# Substitutions in a minibinder against a YaeQ family protein

The target is a YaeQ family protein from Bdellovibrionota, possibly a single domain of it: MAIGATIFKVNLNLSNLNSHYYDDFNLTIAKHPSENDERMMYRIIAFLFCAHQDLELTKGLSSTEEPDLWQRDITGRIIHWIELGLPDERRIKQACGKSDNVTIFTYHENKTQEWITKISASFKNNDKVKIYHINTLEGPQIESLIKKSMRLSALIEENILYLSDDDDRIGIEFKELL

The starting binder has 72 residues: SPNEKALAALQQFAGILIEMMNGNAAKIKNPSVSEEDKATAAKKFREASRELAVILGKIAKQAEKVLAELLQ

The predicted pose of the binder on its target:
């Protein structure tokens, strides 16, 4: 365990109209000193988009053997491997070998185009792999929602997540990459 | 039913937008709030208002689905 991690409590109220999934979650999230506020919010956003009662945040940046989030069954089989950032081809192949489904969320505007060019040929016809780019729609930055204790309401319809607290609302667009 | 839960979720979100509009209006009315913060509140008010119009349209469509289900 890394000394100096900051603990955040997050209450999530989720309504996903695409899947008709309605639930509340109470998460405890450790933010390590090497993780910036934006990345922590993307972990929460990925959790909301991929929500399942068995979905868990892992230790994230502190492990090369784990994804950022995963859904596992009772045998430990990885049903859904969820990765943030720009994993290379070897990492994506590892995820595919170890899990039933792989989802990658990227949010680096400038680097994403180079990355998708490098990896797309290997995965464009792979039904296991889904890749999304996360865009913040016009409004405040996602880190403006960060508090030690967060209460967030989330509504998902089509490719948009509307994420709000008492003071701010942010629209978040998920664009599927080919 | 999934249609009833979807309607309730849209209504809840509309309520959030309305409360944001009310809160930002209160900031604009408050003499202790800086002109910069009042301008920010006005922008947030307009954004929530525009989104509310979209959500109300979705509520109307979802309400028709619920009505159709009830009439079966």

The site spans several target strands and adjoining loops. Target Leu17, Tyr22, Leu155 and Tyr162 offer hydrophobic surface, while Glu157, Asp167, Asp168 and Arg169 supply charges. The binder's first helix does most of the packing, and its second forms salt bridges.

All structures are computed, as is every verdict on whether binding rises, falls or holds; nothing is measured. Each round alters the template, the best binder so far.

## Round 1

Binder Ala6 rests against target Leu17 and makes a backbone hydrogen bond to target Tyr22, while the binder's own Leu17 grazes target Arg169. What does p.Ala6Leu/p.Leu17Ala do?

Prediction: Predicted binding is greatly reduced, and the template stays. The binder cannot be placed reliably. Leucine may crowd position 6, but the two substitutions are not tested separately.

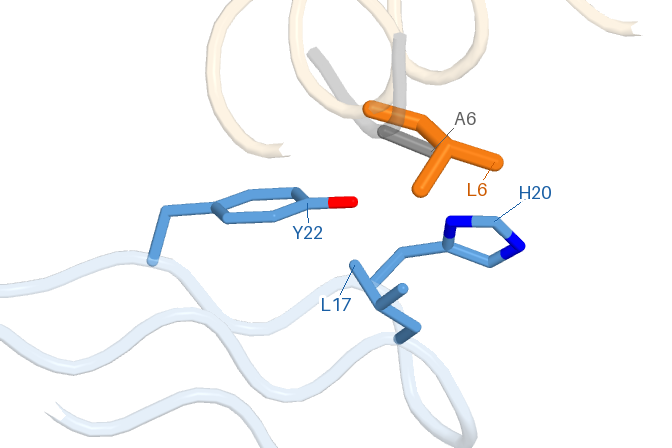
Binder p.Ala6Leu, with the old side chain gray, the new one orange, and target Leu17, His20 and Tyr22 blue. Only one of the repeated predictions is pictured each time, with dashes for its possible hydrogen bonds; the discussion ignores those that don't recur across predictions.

## Round 2

In the second helix, binder Glu51 lies against target Tyr162 and Arg169, forming a salt bridge with the latter. How does p.Glu51Leu fare?

Prediction: Predicted binding is essentially unchanged, so the template is kept. Leucine touches both residues, and its hydrophobic packing may offset the lost bridge.

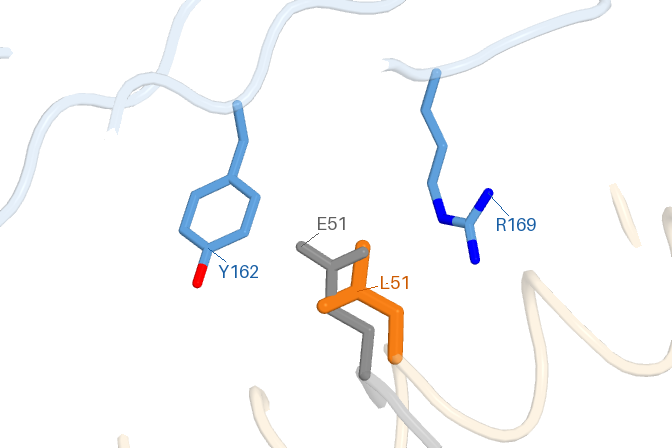
Binder p.Glu51Leu with target Tyr162 and Arg169.

## Round 3

Binder Pro2, at the start of the first helix, touches target His20. What follows from p.Pro2Asn?

Prediction: The variant is predicted to bind better and becomes the template. Asn2 touches the same histidine, so contacts do not explain the gain. A small polar residue may simply suit this helix end.

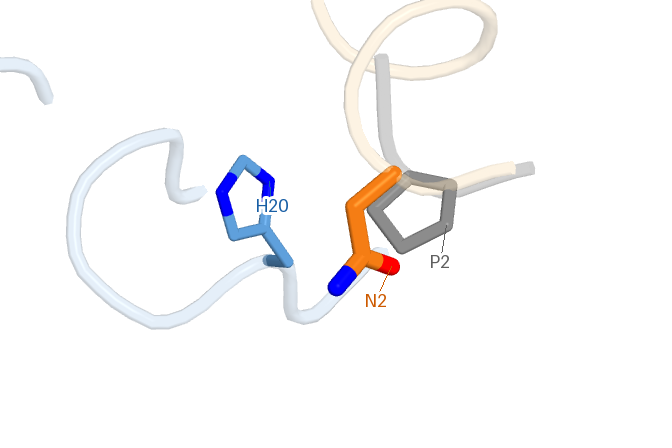
Binder p.Pro2Asn beside target His20.

## Round 4

Binder Met20 leans on target Asp168 and Arg169, and binder Lys58 forms a salt bridge with target Glu157. What is the effect of p.Met20Tyr/p.Lys58His?

Prediction: The predicted effect is negative, and neither substitution is kept. Tyr20 adds contact with target Asp167, but His58 touches Glu157 without a bridge, and binder Phe13 leaves Arg169. Histidine is mostly uncharged, so the lost charge pair is a plausible cause, though tyrosine may contribute.

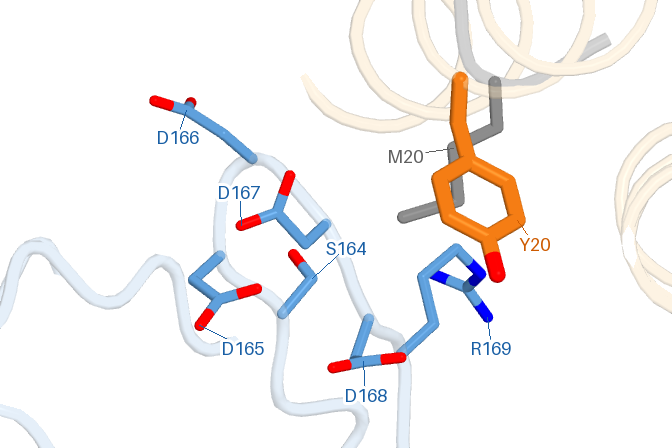
Binder p.Met20Tyr with target Asp167, Asp168 and Arg169.

## Round 5

What happens when p.Met20Arg alone replaces the methionine lying against target Asp168 and Arg169?

Prediction: The variant ranks lower and is set aside. Arg20 keeps both contacts and even hydrogen-bonds to the Asp168 backbone. The cost of placing a positive charge beside target Arg169 may outweigh that bond.

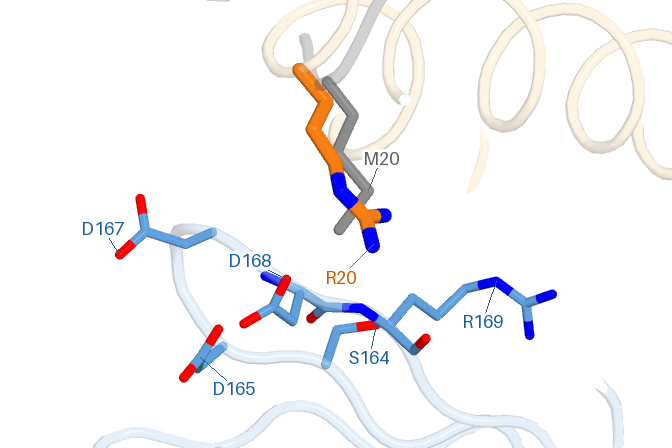
Binder p.Met20Arg near target Asp167, Asp168 and Arg169.

## Round 6

Binder Ala9 lightly brushes target Ser15, Leu17, Tyr22 and Leu155, while binder Glu51 touches target Tyr162 and pairs with Arg169. How does p.Ala9Phe/p.Glu51Gln compare with the template?

Prediction: It is predicted to bind far worse and is dropped, with no dependable model of the complex. Since position 51 tolerates losing its charge in round 2, the likelier culprit is a phenyl ring forced into alanine's narrow space.

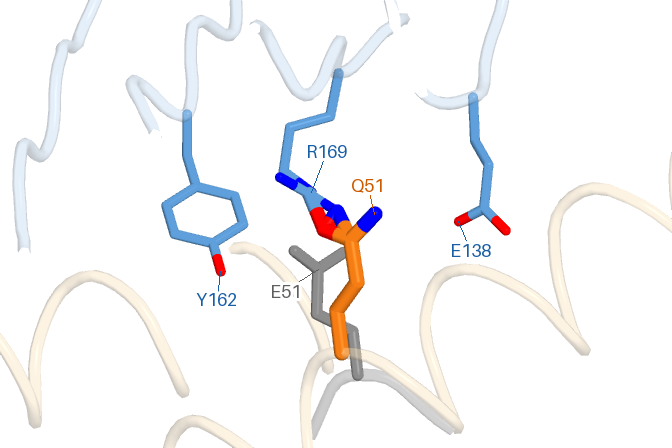
Binder p.Glu51Gln with target Glu138, Tyr162 and Arg169.

## Round 7

Binder Met20 still contacts target Asp168 and Arg169. What does an aromatic ring, p.Met20Phe, do there?

Prediction: Predicted binding holds about level, and methionine stays. Phe20 also reaches target Asp167, while binder Phe13 loses contact with Arg169. The gain and loss may cancel.

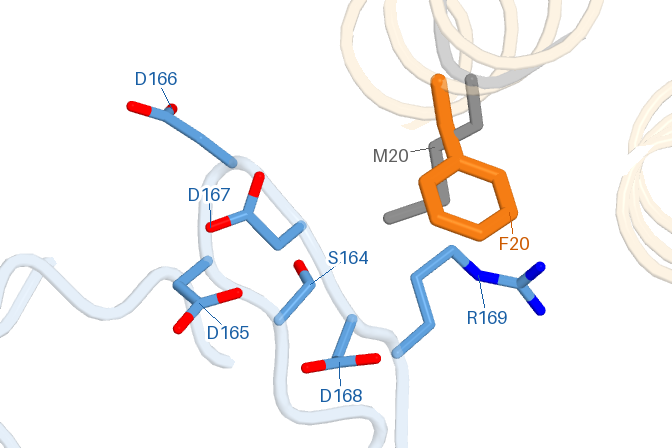
Binder p.Met20Phe beside target residues Ser164 through Arg169.

## Round 8

Binder Glu47, in the second helix, has no consistent contact with the target. What comes of p.Glu47Gln?

Prediction: The predicted effect is neutral, leaving the template as it is. Gln47 only skims target Glu138, Gly139, Pro140 and Arg169, probably too lightly to matter.

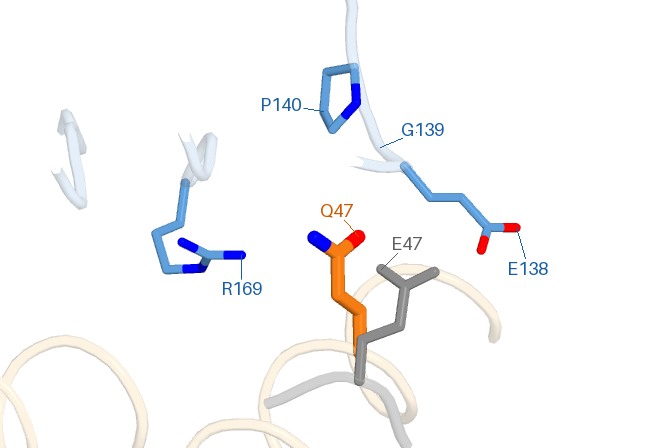
Binder p.Glu47Gln with target Glu138, Gly139, Pro140 and Arg169.

## Round 9

Binder Ala6 has its backbone hydrogen bond to target Tyr22, and binder Phe13 nestles against target Leu155, Tyr162 and Arg169. How does p.Ala6Val/p.Phe13Leu fare?

Prediction: It ranks far lower and is not kept. No trustworthy binding arrangement emerges. Removing the ring may weaken the central packing, although this pair alone cannot show how much each substitution matters.

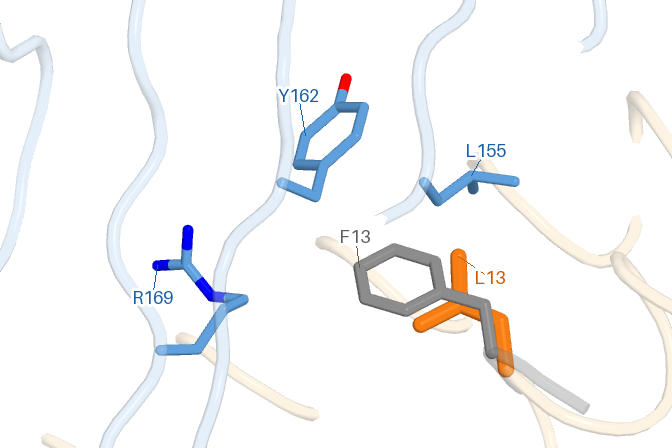
Binder p.Phe13Leu, overlaid on the template's pose, with target Leu155, Tyr162 and Arg169.

## Round 10

Binder Phe13 meets target Leu155, Tyr162 and Arg169, and binder Lys58 pairs with target Glu157. What does p.Phe13Val/p.Lys58Leu do?

Prediction: The pair is predicted to diminish binding, so the template stands. Val13 reaches only Leu155, and Leu58 touches Glu157 without a salt bridge. Binder Gln12 loses its hydrogen bond to target Asn13. A new bridge from binder Arg50 to target Glu138 apparently cannot repay these losses.

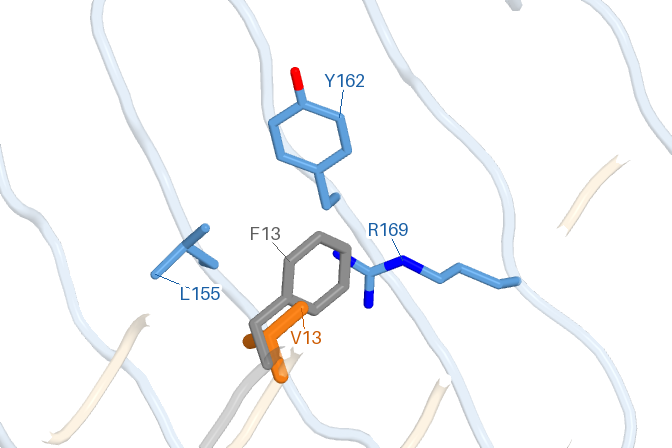
Binder p.Phe13Val with target Leu155, Tyr162 and Arg169.

## Round 11

Binder Ala6 makes a backbone hydrogen bond to target Tyr22, and one helical turn along, Leu10 touches target Leu17. What is the effect of p.Ala6Val/p.Leu10Tyr?

Prediction: Predicted binding is improved, and both substitutions enter the template. Val6 and Tyr10 each press against target Leu17, and Tyr10 also contacts and hydrogen-bonds to target Glu157. The Tyr22 bond goes, as does binder Lys58's packing against Glu157, though their salt bridge remains.

Tyrosine plausibly suits this spot by offering a ring to the leucine and a hydroxyl to the acid, but its share of the gain is not isolated. Valine is evidently acceptable in this setting, despite round 9.

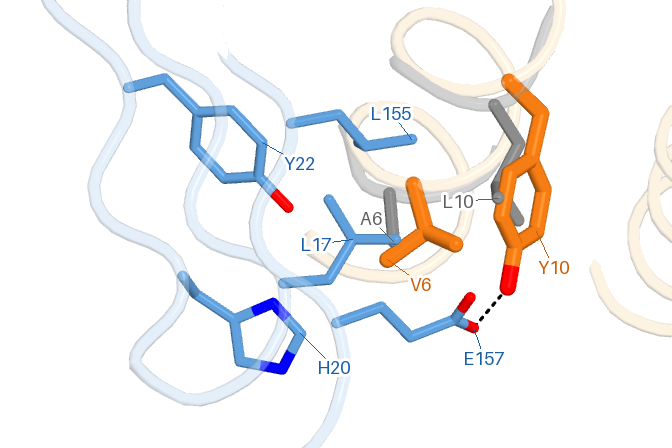
Binder p.Ala6Val/p.Leu10Tyr with target Leu17, His20, Tyr22, Leu155 and Glu157.

## Round 12

Binder Ala9 sits just within reach of target Ser15, Leu17, Tyr22 and Leu155, and binder Lys58 bridges to target Glu157. What follows from p.Ala9Met/p.Lys58Leu?

Prediction: The predicted effect is strongly negative, and the pair is discarded. The binder has no reliable placement. Leu58 still allows one in round 10, so suspicion again falls on bulk at position 9.

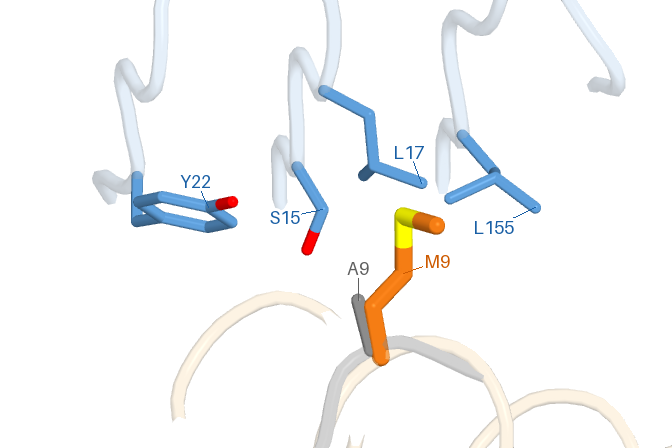
Binder p.Ala9Met, overlaid on the template's pose, with target Ser15, Leu17, Tyr22 and Leu155.

## Round 13

Binder Asn2 touches target His20, and binder Glu51 packs and pairs with target Arg169. How does p.Asn2Asp/p.Glu51Leu compare?

Prediction: It ranks about level with the template, which is retained. Asp2 keeps the His20 contact, Leu51 lies against target Tyr162 and Arg169, and binder Lys58 regains its packing with target Glu157. Hydrophobic contact again seems a fair trade for the bridge at position 51.

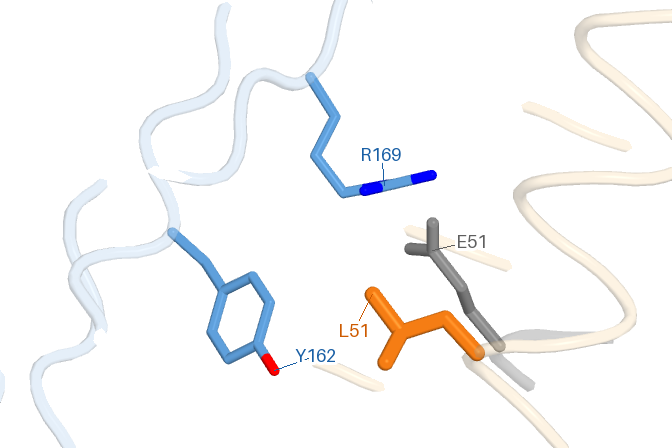
Binder p.Glu51Leu beside target Tyr162 and Arg169.

## Round 14

Binder Leu17, in the first helix, makes only glancing contact with target Arg169. What does p.Leu17Gln do?

Prediction: Predicted binding is about the same, and leucine stays. Gln17 touches Arg169 just as faintly, suggesting that this position need not be hydrophobic.

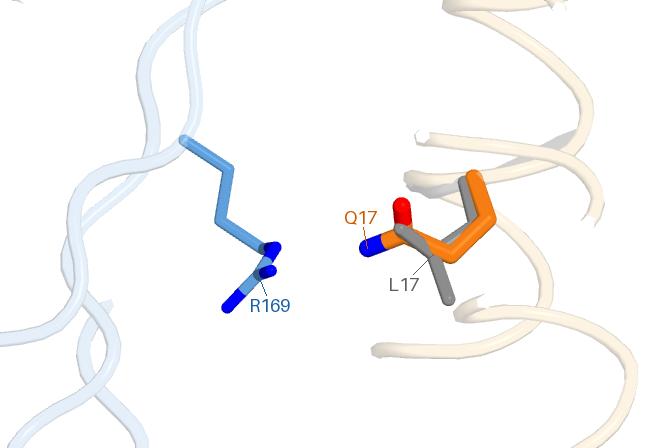
Binder p.Leu17Gln near target Arg169.

## Round 15

Binder Gln11 has no regular target partner, whereas binder Phe13 contacts target Leu155, Tyr162 and Arg169. What comes of p.Gln11Met/p.Phe13Leu?

Prediction: Predicted binding is reduced, and the template is unaltered. Met11 finds no partner either, while Leu13 keeps Leu155 and Arg169 but loses Tyr162. The missing contact between aromatic rings is the likeliest explanation.

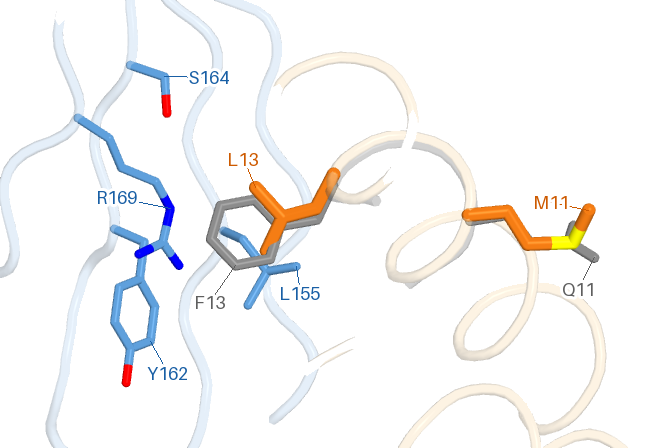
Binder p.Gln11Met/p.Phe13Leu with target Leu155, Tyr162, Ser164 and Arg169.

## Round 16

Binder Glu51 lies along target Arg169 and forms a salt bridge with it. How does p.Glu51Tyr fare?

Prediction: The predicted effect is neutral, so glutamate remains. Tyr51 rests on Arg169 without the bridge, and binder Phe13 exchanges its Arg169 contact for target Ser153 and Ala154. Position 51 appears to accept quite different side chains.

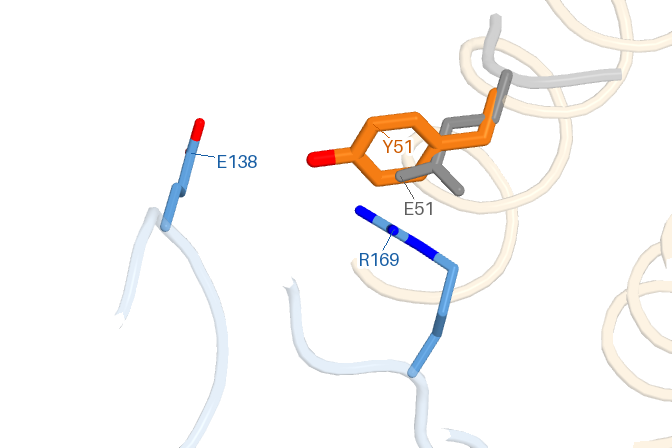
Binder p.Glu51Tyr with target Glu138 and Arg169.

## Round 17

Binder Ala48, in the second helix, makes no lasting contact with the target. What is the effect of p.Ala48Asp?

Prediction: The substitution is predicted to boost binding and joins the template. Asp48 takes over the salt bridge to target Arg169 from binder Glu51, and binder Gln12 gains a hydrogen bond to target Ser153. Position 48 may present an acid to the arginine at a better angle or distance.

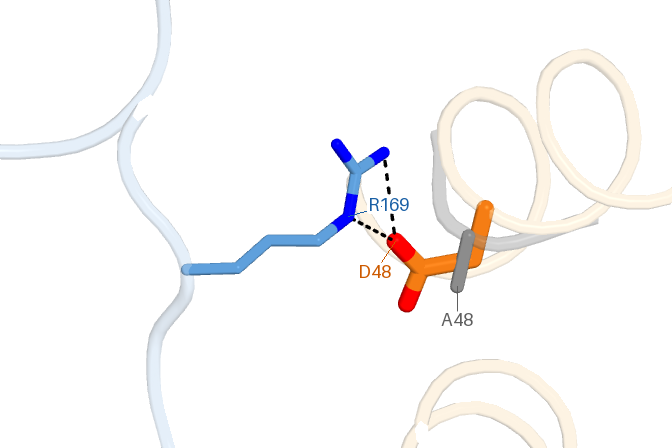
Binder p.Ala48Asp beside target Arg169.

## Round 18

Binder Met20 contacts target Asp168 and Arg169, while binder Glu51 now only brushes that arginine. What does p.Met20Leu/p.Glu51Leu do?

Prediction: The variant ranks higher and becomes the template. Leu20 sits against target Asp167 and Asp168, and Leu51 against target Tyr162 and Arg169. Binder Lys58 recovers its packing with target Glu157, although binder Glu47 comes near the similarly charged target Glu138.

With Asp48 supplying the bridge, Leu51 may now add packing without the sacrifice it makes in rounds 2 and 13. Leu20 could also account for the gain.

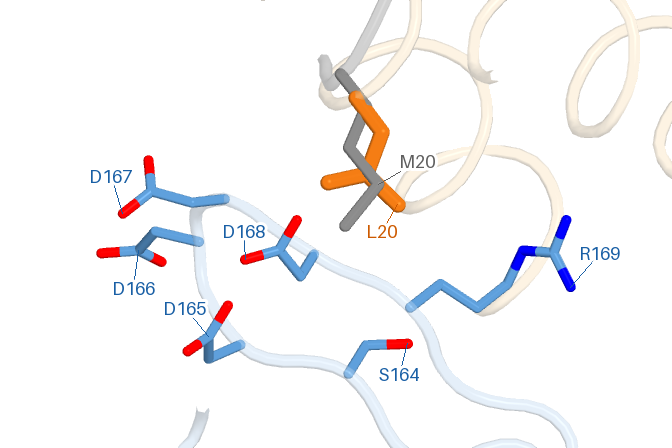
Binder p.Met20Leu with target Asp167, Asp168 and Arg169.

## Which design ranks highest?

The round 18 template, carrying p.Pro2Asn/p.Ala6Val/p.Leu10Tyr/p.Met20Leu/p.Ala48Asp/p.Glu51Leu, is predicted to bind far better than the starting binder, and its interface is modelled with confidence.

Its sequence is: SNNEKVLAAYQQFAGILIELMNGNAAKIKNPSVSEEDKATAAKKFREDSRLLAVILGKIAKQAEKVLAELLQ

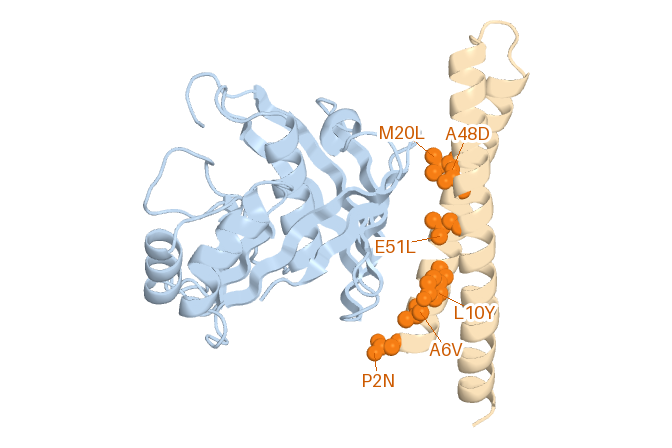
The whole final complex, with the target pale blue, the binder pale orange and side chains that differ from the start as orange spheres.

## What does this target want from a binder?

On the binder's first helix, the predictions favor aromatic Phe13 against target Leu155, Tyr162 and Arg169, and the Val6 and Tyr10 pair over target Leu17, with a hydrogen bond to target Glu157. A small polar residue suits binder position 2, and a hydrophobic one position 20. Binder Lys5 packs against target Tyr22, and binder Gln12 bonds to target Asn13 and Ser153, though neither is varied.

On the second helix, they favor complementary charges: binder Asp48 for target Arg169, Lys58 for target Glu157 and the untested Lys44 for target Asp168. Binder position 51 is tolerant, with leucine in the best combination.

The predictions argue against arginine at binder position 20. They also disfavor bulk at 9, leucine at 6, smaller aliphatic residues at 13 and loss of the positive charge at 58, although these four cautions rest on paired substitutions.